Side-chain edits in a nanobody designed against ClpS

The target was the bacterial ATP-dependent Clp protease adapter protein ClpS: MAVQGELRENTKERIKEPKRFKVIMHNDDFTPMDFVVKVLKETFHKEEQEAVRLMYAVHQKGMAVVGVYSYDIASTKVKKVTAKARSLGYPFRLEIQE

The starting binder was a nanobody (VHH): QVQLQESGGGLVQAGGSLRLSCTTSGFTGRYAIDSWFRQAPGEEREFVGAIIGPGGITDYADSVKGRFTISRDNAKNTFYLQMNSLKTEDTAVYYCARLVTALRPRGADVWGQGTQVTVSS

Here is the predicted structure of the unmutated complex.
Amino acid sequence: MAVQGELRENTKERIKEPKRFKVIMHNDDFTPMDFVVKVLKETFHKEEQEAVRLMYAVHQKGMAVVGVYSYDIASTKVKKVTAKARSLGYPFRLEIQE
Amino acid sequence: QVQLQESGGGLVQAGGSLRLSCTTSGFTGRYAIDSWFRQAPGEEREFVGAIIGPGGITDYADSVKGRFTISRDNAKNTFYLQMNSLKTEDTAVYYCARLVTALRPRGADVWGQGTQVTVSS
């Protein structure tokens, strides 16, 4: 397996200019704050105080950037969280923006 | 059913201090935004400040920063507004409010009935 050779070439390409995508969390009138903080801590790996600060920013300003990732990572996180939110009946919305 | 009740309002001279209390009952959940608002005669209700979540992160309107402090006593199910260096412009009915269910801007699930604060010159 030429993993090291392929990995080095892929690493060079990724280092060169990987596109970065913002994940944006939007406000709504129905999603409980407990769910929002749980998502920020568990999926976006925020510490408790930062998770609360971001939740409050969404409350005040209508939205906040909760992470910046490659498209594949952002898409995976958004899909996972959205499925969980819908299974609980929440309209919780995440958006990916370049 | 969540209920909020303010107390501690009254008449105070400019430069003085006053502490308002908001007692909550029926609270559920771990995270809430507990807020103070005020409304002067002929004015719209304005945000004064908030205390957010169990860690006690606070936010204040520019007009009260450095003079007002919000605190919480979870054992008594009470949060407070400590008002120092009061000005006649602080005269208003003060309302406490709680939000637990939504990310909506400047909203509240429950409001108290209000307590009058009058600052005389």

Residues are numbered sequentially along each chain, not by an antibody scheme. All structures and binding outcomes here were predicted computationally, and none was measured.

The site on ClpS comprised a loop from Asp28 to Pro32 with neighbouring Asn27, a helical stretch bearing Met33, Asp34, Val36 and Val37, and a helical face from Glu48 to Gln60. The binder's CDR3 ran along the loop, CDR2 lay against the helical face, and CDR1 bridged the two helical regions. Each variant was made from, and compared with, the best design so far, called the template.

The first variant combined I33V in CDR1 with V100L and P105V in CDR3. Binder Ile33 had packed against target Met33, Tyr56 and His59, Val100 had shared a backbone hydrogen bond with target Met33, and Pro105 had touched target Asn27. The variant ranked worse. Val105 kept its contact, but Val33 no longer reached target His59 and Leu100 lost the backbone bond, a possible cause that was not isolated.

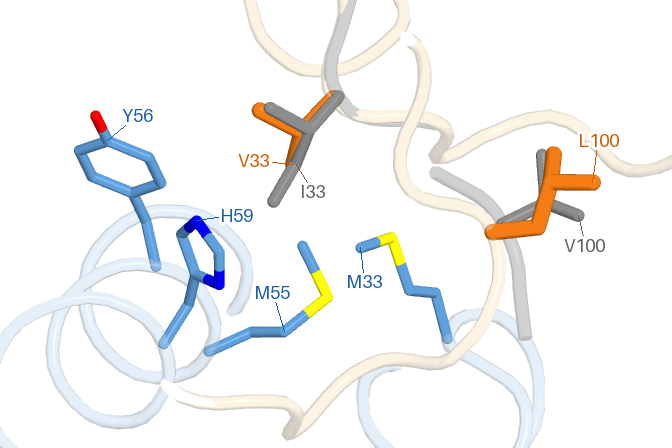
I33V and V100L beside target Met33, Met55, Tyr56 and His59, with old side chains gray, new ones orange and target residues blue. Each close-up shows one of several predicted models, with close polar atoms joined by dashes; the text counts only contacts that most of the models share.

V100W alone replaced the valine whose backbone bonded to target Met33. Predicted binding was far stronger, and the variant became the template. Trp100 kept that bond, and binder Ile57 gained contact with target Arg53. The indole showed no new packing of its own, so it may have acted by steadying CDR3.

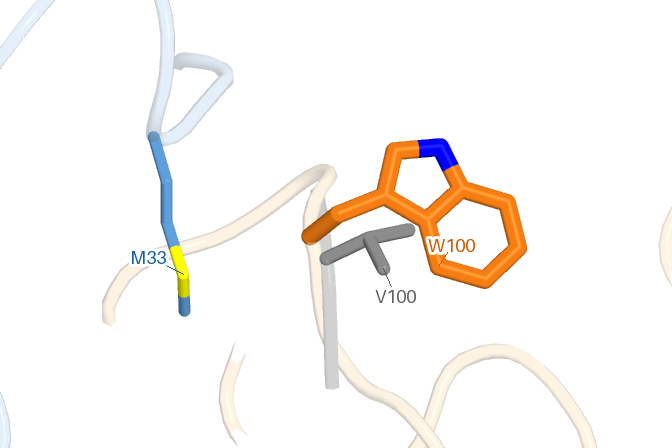
V100W beside target Met33.

I33D and P54R placed charges at binder Ile33, which lay against target Met33, Tyr56 and His59, and at CDR2 Pro54, which only grazed target Glu48. This variant ranked far worse. It could not be placed reliably on ClpS. Burying a carboxylate on a largely nonpolar patch was a plausible cause, although the arginine may have contributed.

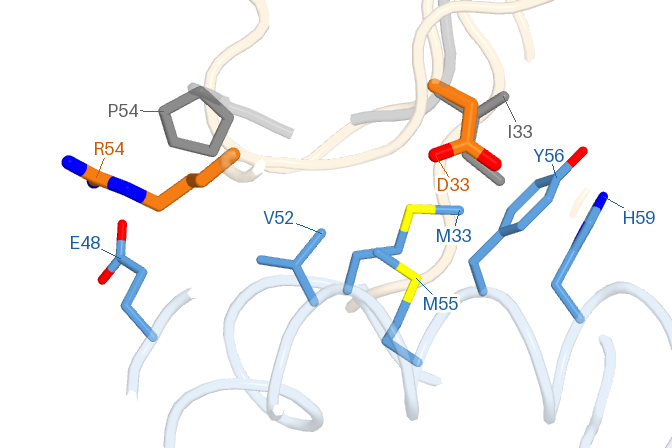
I33D and P54R laid onto the template's pose, near target Met33, Glu48 and Tyr56.

I52V in CDR2 came with L99I and A102L in CDR3. Binder Ile52 had touched target Val52 and Tyr56, Leu99 target Met33, and Ala102 target Asp29. The modelled interface improved, and all three edits were carried forward. The first two preserved their contacts. Leu102 settled among target Asn27, Asp28, Thr31, Val36, Val58 and Phe92, partly taking over from binder Leu103, and its backbone bonded to target Thr31 and His59. Filling this pocket was a likely benefit, though A102L was not tested alone.

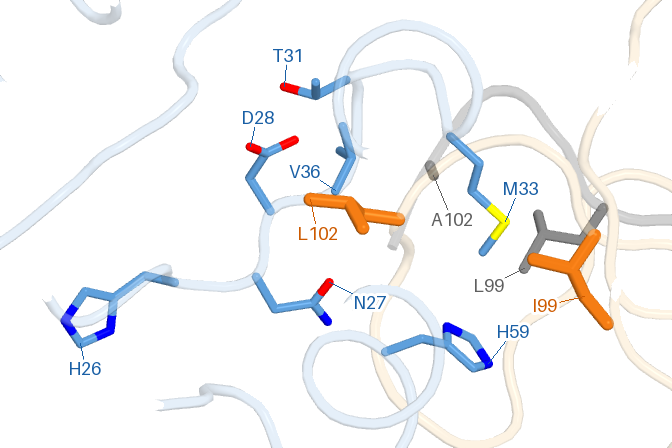
A102L and L99I among target Asn27, Asp28, Thr31, Met33, Val36 and His59.

I33V was then paired with L103I. Binder Ile33 still touched target Met33, Tyr56 and His59, while Leu103 touched target Asp29 and made backbone bonds to Asn27, Asp28 and His59. The ranking was essentially unchanged, and the template stayed. Val33 lost target His59, and Ile103 kept only the bonds to target Asp28 and His59, suggesting that the lost contacts mattered little.

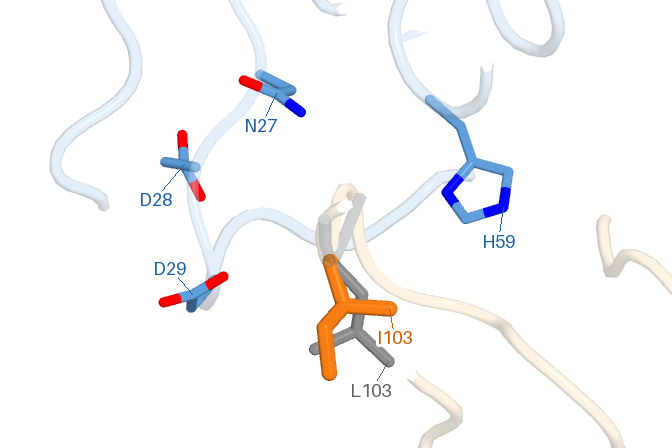
L103I beside target Asn27, Asp28, Asp29 and His59.

Y31R replaced a CDR1 tyrosine that covered target Met33, Asp34, Val37, Glu48 and Val52 and hydrogen-bonded to Glu48. The modelled interface deteriorated sharply. Arg31 formed a salt bridge with target Glu48, but gave up Met33 and Val52 and lay close to target Lys41. Charge repulsion and the cost of holding a charge against nonpolar surface probably outweighed the ion pair.

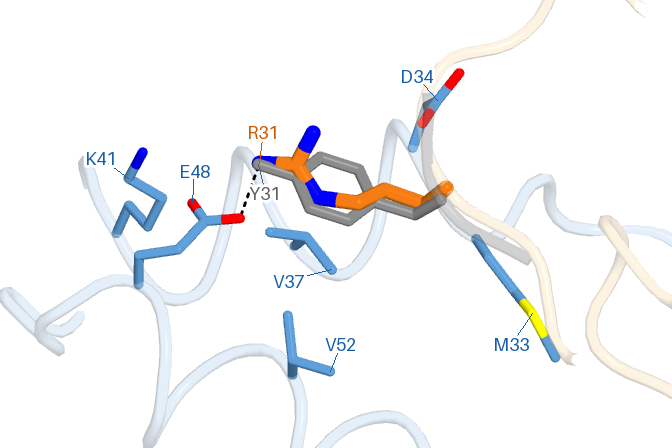
Y31R near target Asp34, Val37, Lys41 and Glu48.

Y31F removed that tyrosine's hydroxyl, and I57M changed a CDR2 residue resting on target Val52 and Arg53. Predicted binding stayed about the same. Phe31 kept most of the ring's packing without the bond to target Glu48, which therefore seemed dispensable, and Met57 touched target Arg53 and Tyr56. Binder Arg30 came near target Lys41, so like charges in this area were not always costly.

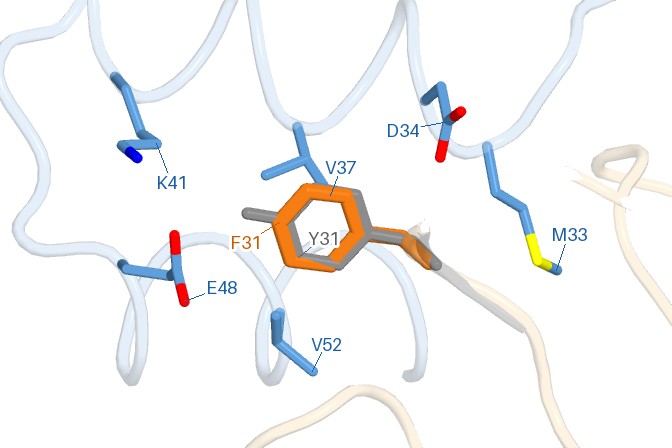
Y31F near target Asp34, Val37, Glu48 and Val52.

I57D and G107Y altered the same isoleucine on target Val52 and Arg53, and a CDR3 glycine at the fringe of target His59. The variant ranked level with the template. Asp57 only brushed target Gln49, and Tyr107 remained peripheral, suggesting that neither position contributed much.

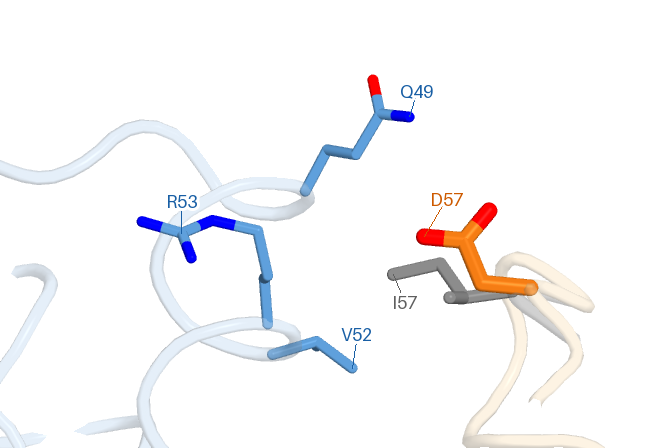
I57D near target Gln49, Val52 and Arg53.

I33V by itself shortened the side chain lying on target Met33, Tyr56 and His59. It made no appreciable difference to predicted binding. Val33 retained the first two contacts, which apparently sufficed, making this edit an unlikely sole cause of the first variant's decline.

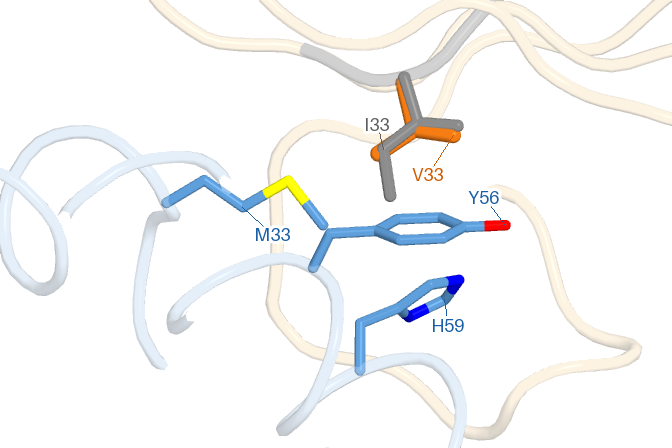
I33V beside target Met33, Tyr56 and His59.

L103I was next combined with D109N, also in CDR3. Binder Leu103 had touched target Asp29 alongside its three backbone bonds, whereas Asp109 had no consistent target contact. Predicted binding was stronger, and both edits entered the template. Ile103 kept all three bonds, binder Thr101 gained contact with target Pro32, and Leu102 added a backbone bond to target Phe30. Asn109 stayed off the interface. Since L103I had brought no gain alongside I33V, removing the charge may have helped indirectly, but the contacts did not settle this.

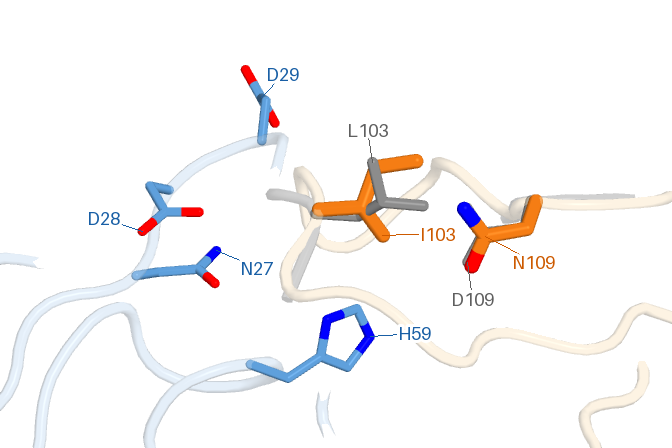
L103I and D109N with target Asn27, Asp28, Asp29 and His59.

W100F, I103T and R106G all fell in CDR3. The backbone of binder Trp100 had bonded to target Met33 and that of Ile103 to target Asn27, Asp28 and His59, while Arg106 had no lasting contact. The ranking held steady, and the edits were not kept. Phe100 and Thr103 preserved all those bonds, consistent with both positions engaging ClpS chiefly through the main chain.

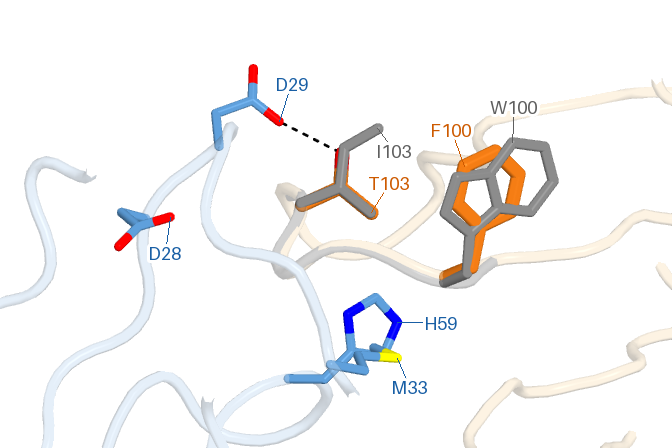
I103T and W100F with target Asp28, Asp29, Met33 and His59.

Another variant carried R30S, Y31F and I57N. In CDR1, Arg30 had made a backbone bond to target Asp34 and a salt bridge to Glu48, and Tyr31 had bonded to both residues; Ile57 had rested on target Val52 and Arg53. Predicted binding was weaker. Ser30 bonded to target Asp34 and Phe31 remained well packed, but neither engaged Glu48, and Asn57 made no stable contact. The loss of Arg30, or the accumulated losses, may have been responsible.

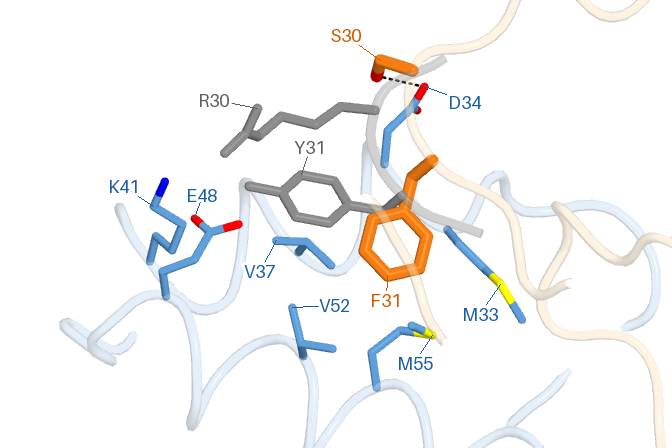
Y31F and R30S near target Met33, Asp34, Val37 and Glu48.

G53W and L102N changed a CDR2 glycine that skimmed target Val52 and the leucine in the pocket lined by target Val36, Val58 and Phe92. The modelled interface deteriorated. Trp53 found no steady partner. Asn102 made several hydrogen bonds, including to target His26 and Asp28, but lost Val58 and Phe92. Polar bonds probably compensated poorly for nonpolar packing, although an effect of the tryptophan could not be excluded.

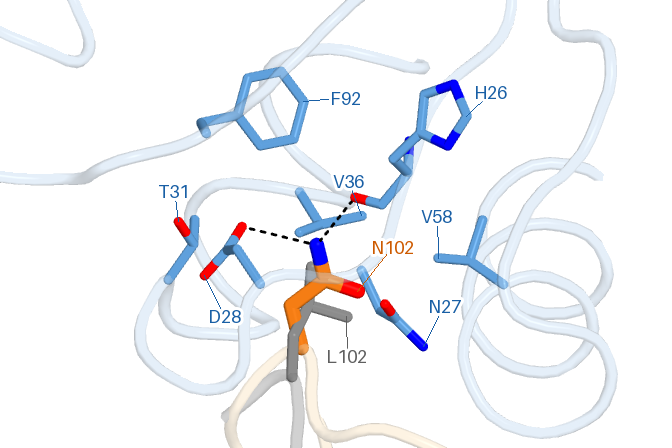
L102N among target His26, Asp28, Val36, Val58 and Phe92.

I33W enlarged the binder residue facing target Met33, Tyr56 and His59. The result ranked far worse. Trp33 kept those contacts and added target Met55, but binder Ile57 lost target Val52 and CDR3 rearranged its bonds along the target loop. The indole was probably too bulky to fit without disturbing the surrounding interface.

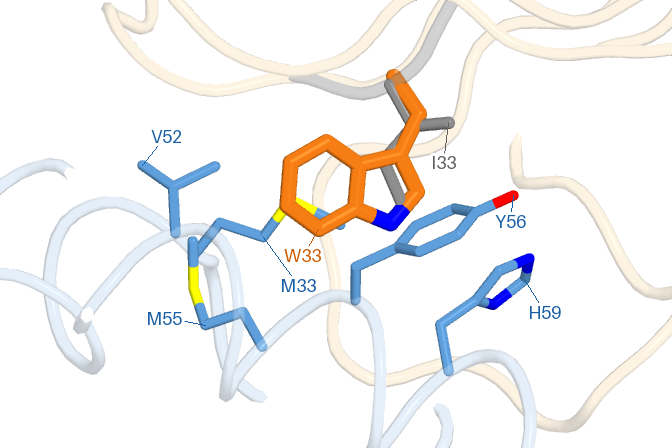
I33W against target Met33, Val52, Met55, Tyr56 and His59.

Y31S removed the ring that spanned target Met33, Asp34, Val37, Glu48 and Val52. Predicted binding was little changed. Ser31 kept the first two contacts and added a hydrogen bond to target Asp34, while binder Pro54 now packed against target Glu48 and Val52, perhaps making up for the ring.

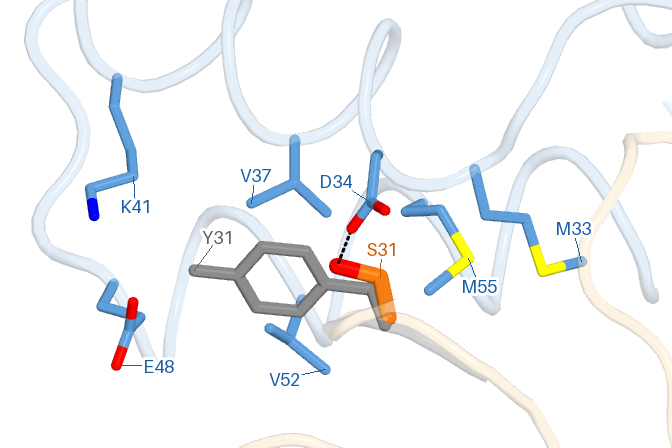
Y31S near target Met33, Asp34, Glu48 and Val52.

Y31L and G53R replaced the same broadly packed tyrosine and the glycine at the edge of target Val52. This variant ranked on a par with the template. Leu31 lay against target Met33, Val37 and Met55, and Arg53 of the binder made no persistent contact. Aliphatic packing appeared to be an adequate substitute at position 31.

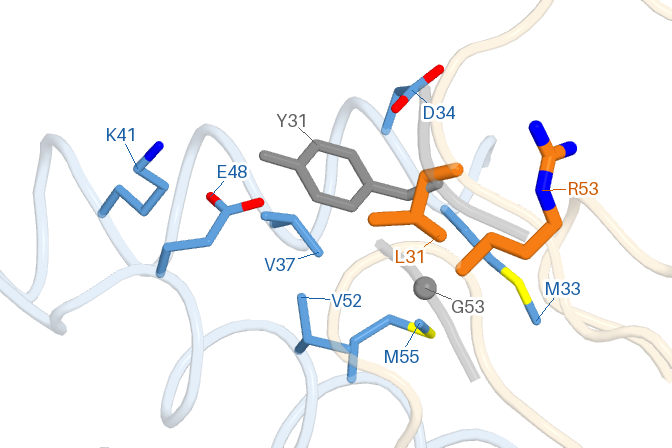
Y31L and G53R near target Met33, Val37, Val52 and Met55.

I33V and R104L changed the isoleucine on target Met33, Tyr56 and His59 and a CDR3 arginine whose backbone bonded to target Asp29. The modelled interface neither improved nor deteriorated appreciably. Val33 again lost target His59, and Leu104 only skirted the target loop, suggesting that the arginine was not essential.

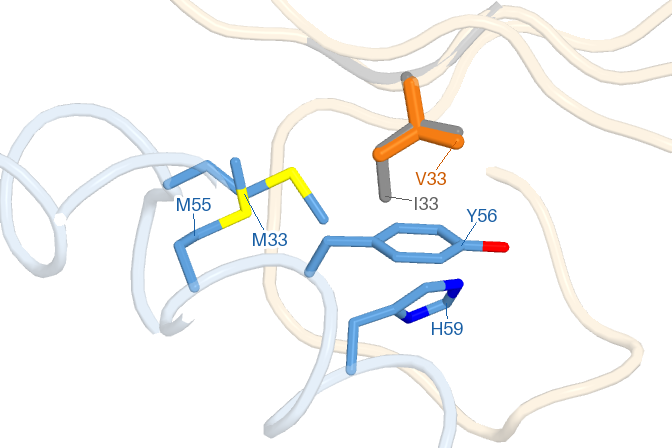
I33V beside target Met33, Met55, Tyr56 and His59.

The best design overall carried I52V, L99I, W100 from the V100W edit, A102L, L103I and D109N. It ranked far better than the start and had a confidently predicted interface.

Its sequence was: QVQLQESGGGLVQAGGSLRLSCTTSGFTGRYAIDSWFRQAPGEEREFVGAIVGPGGITDYADSVKGRFTISRDNAKNTFYLQMNSLKTEDTAVYYCARIWTLIRPRGANVWGQGTQVTVSS

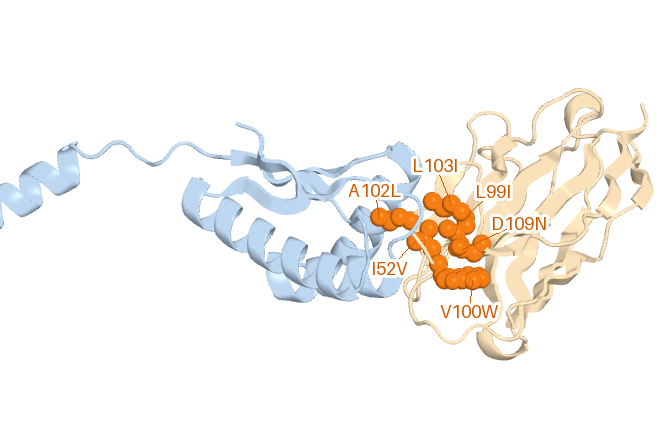
The final complex, with ClpS pale blue, the binder pale orange and side chains that differ from the start as orange spheres.

Overall, the predictions favored a CDR3 whose backbone at positions 100, 102 and 103 bonded to the ClpS loop, Met33 and His59. They favored an aromatic residue at binder position 100, where tryptophan gave the only gain traced to a single edit, and, less certainly, leucine at 102 to reach target Val36, Val58 and Phe92. Binder position 33 suited a modest branched side chain, isoleucine or valine, against target Met33 and Tyr56. Position 31 accepted varied uncharged residues when Arg30 was retained, and positions 57, 104, 106 and 107 appeared tolerant. The predictions argued against arginine at 31 and tryptophan at 33 and, from combined edits only, against aspartate at 33 and a polar side chain at 102.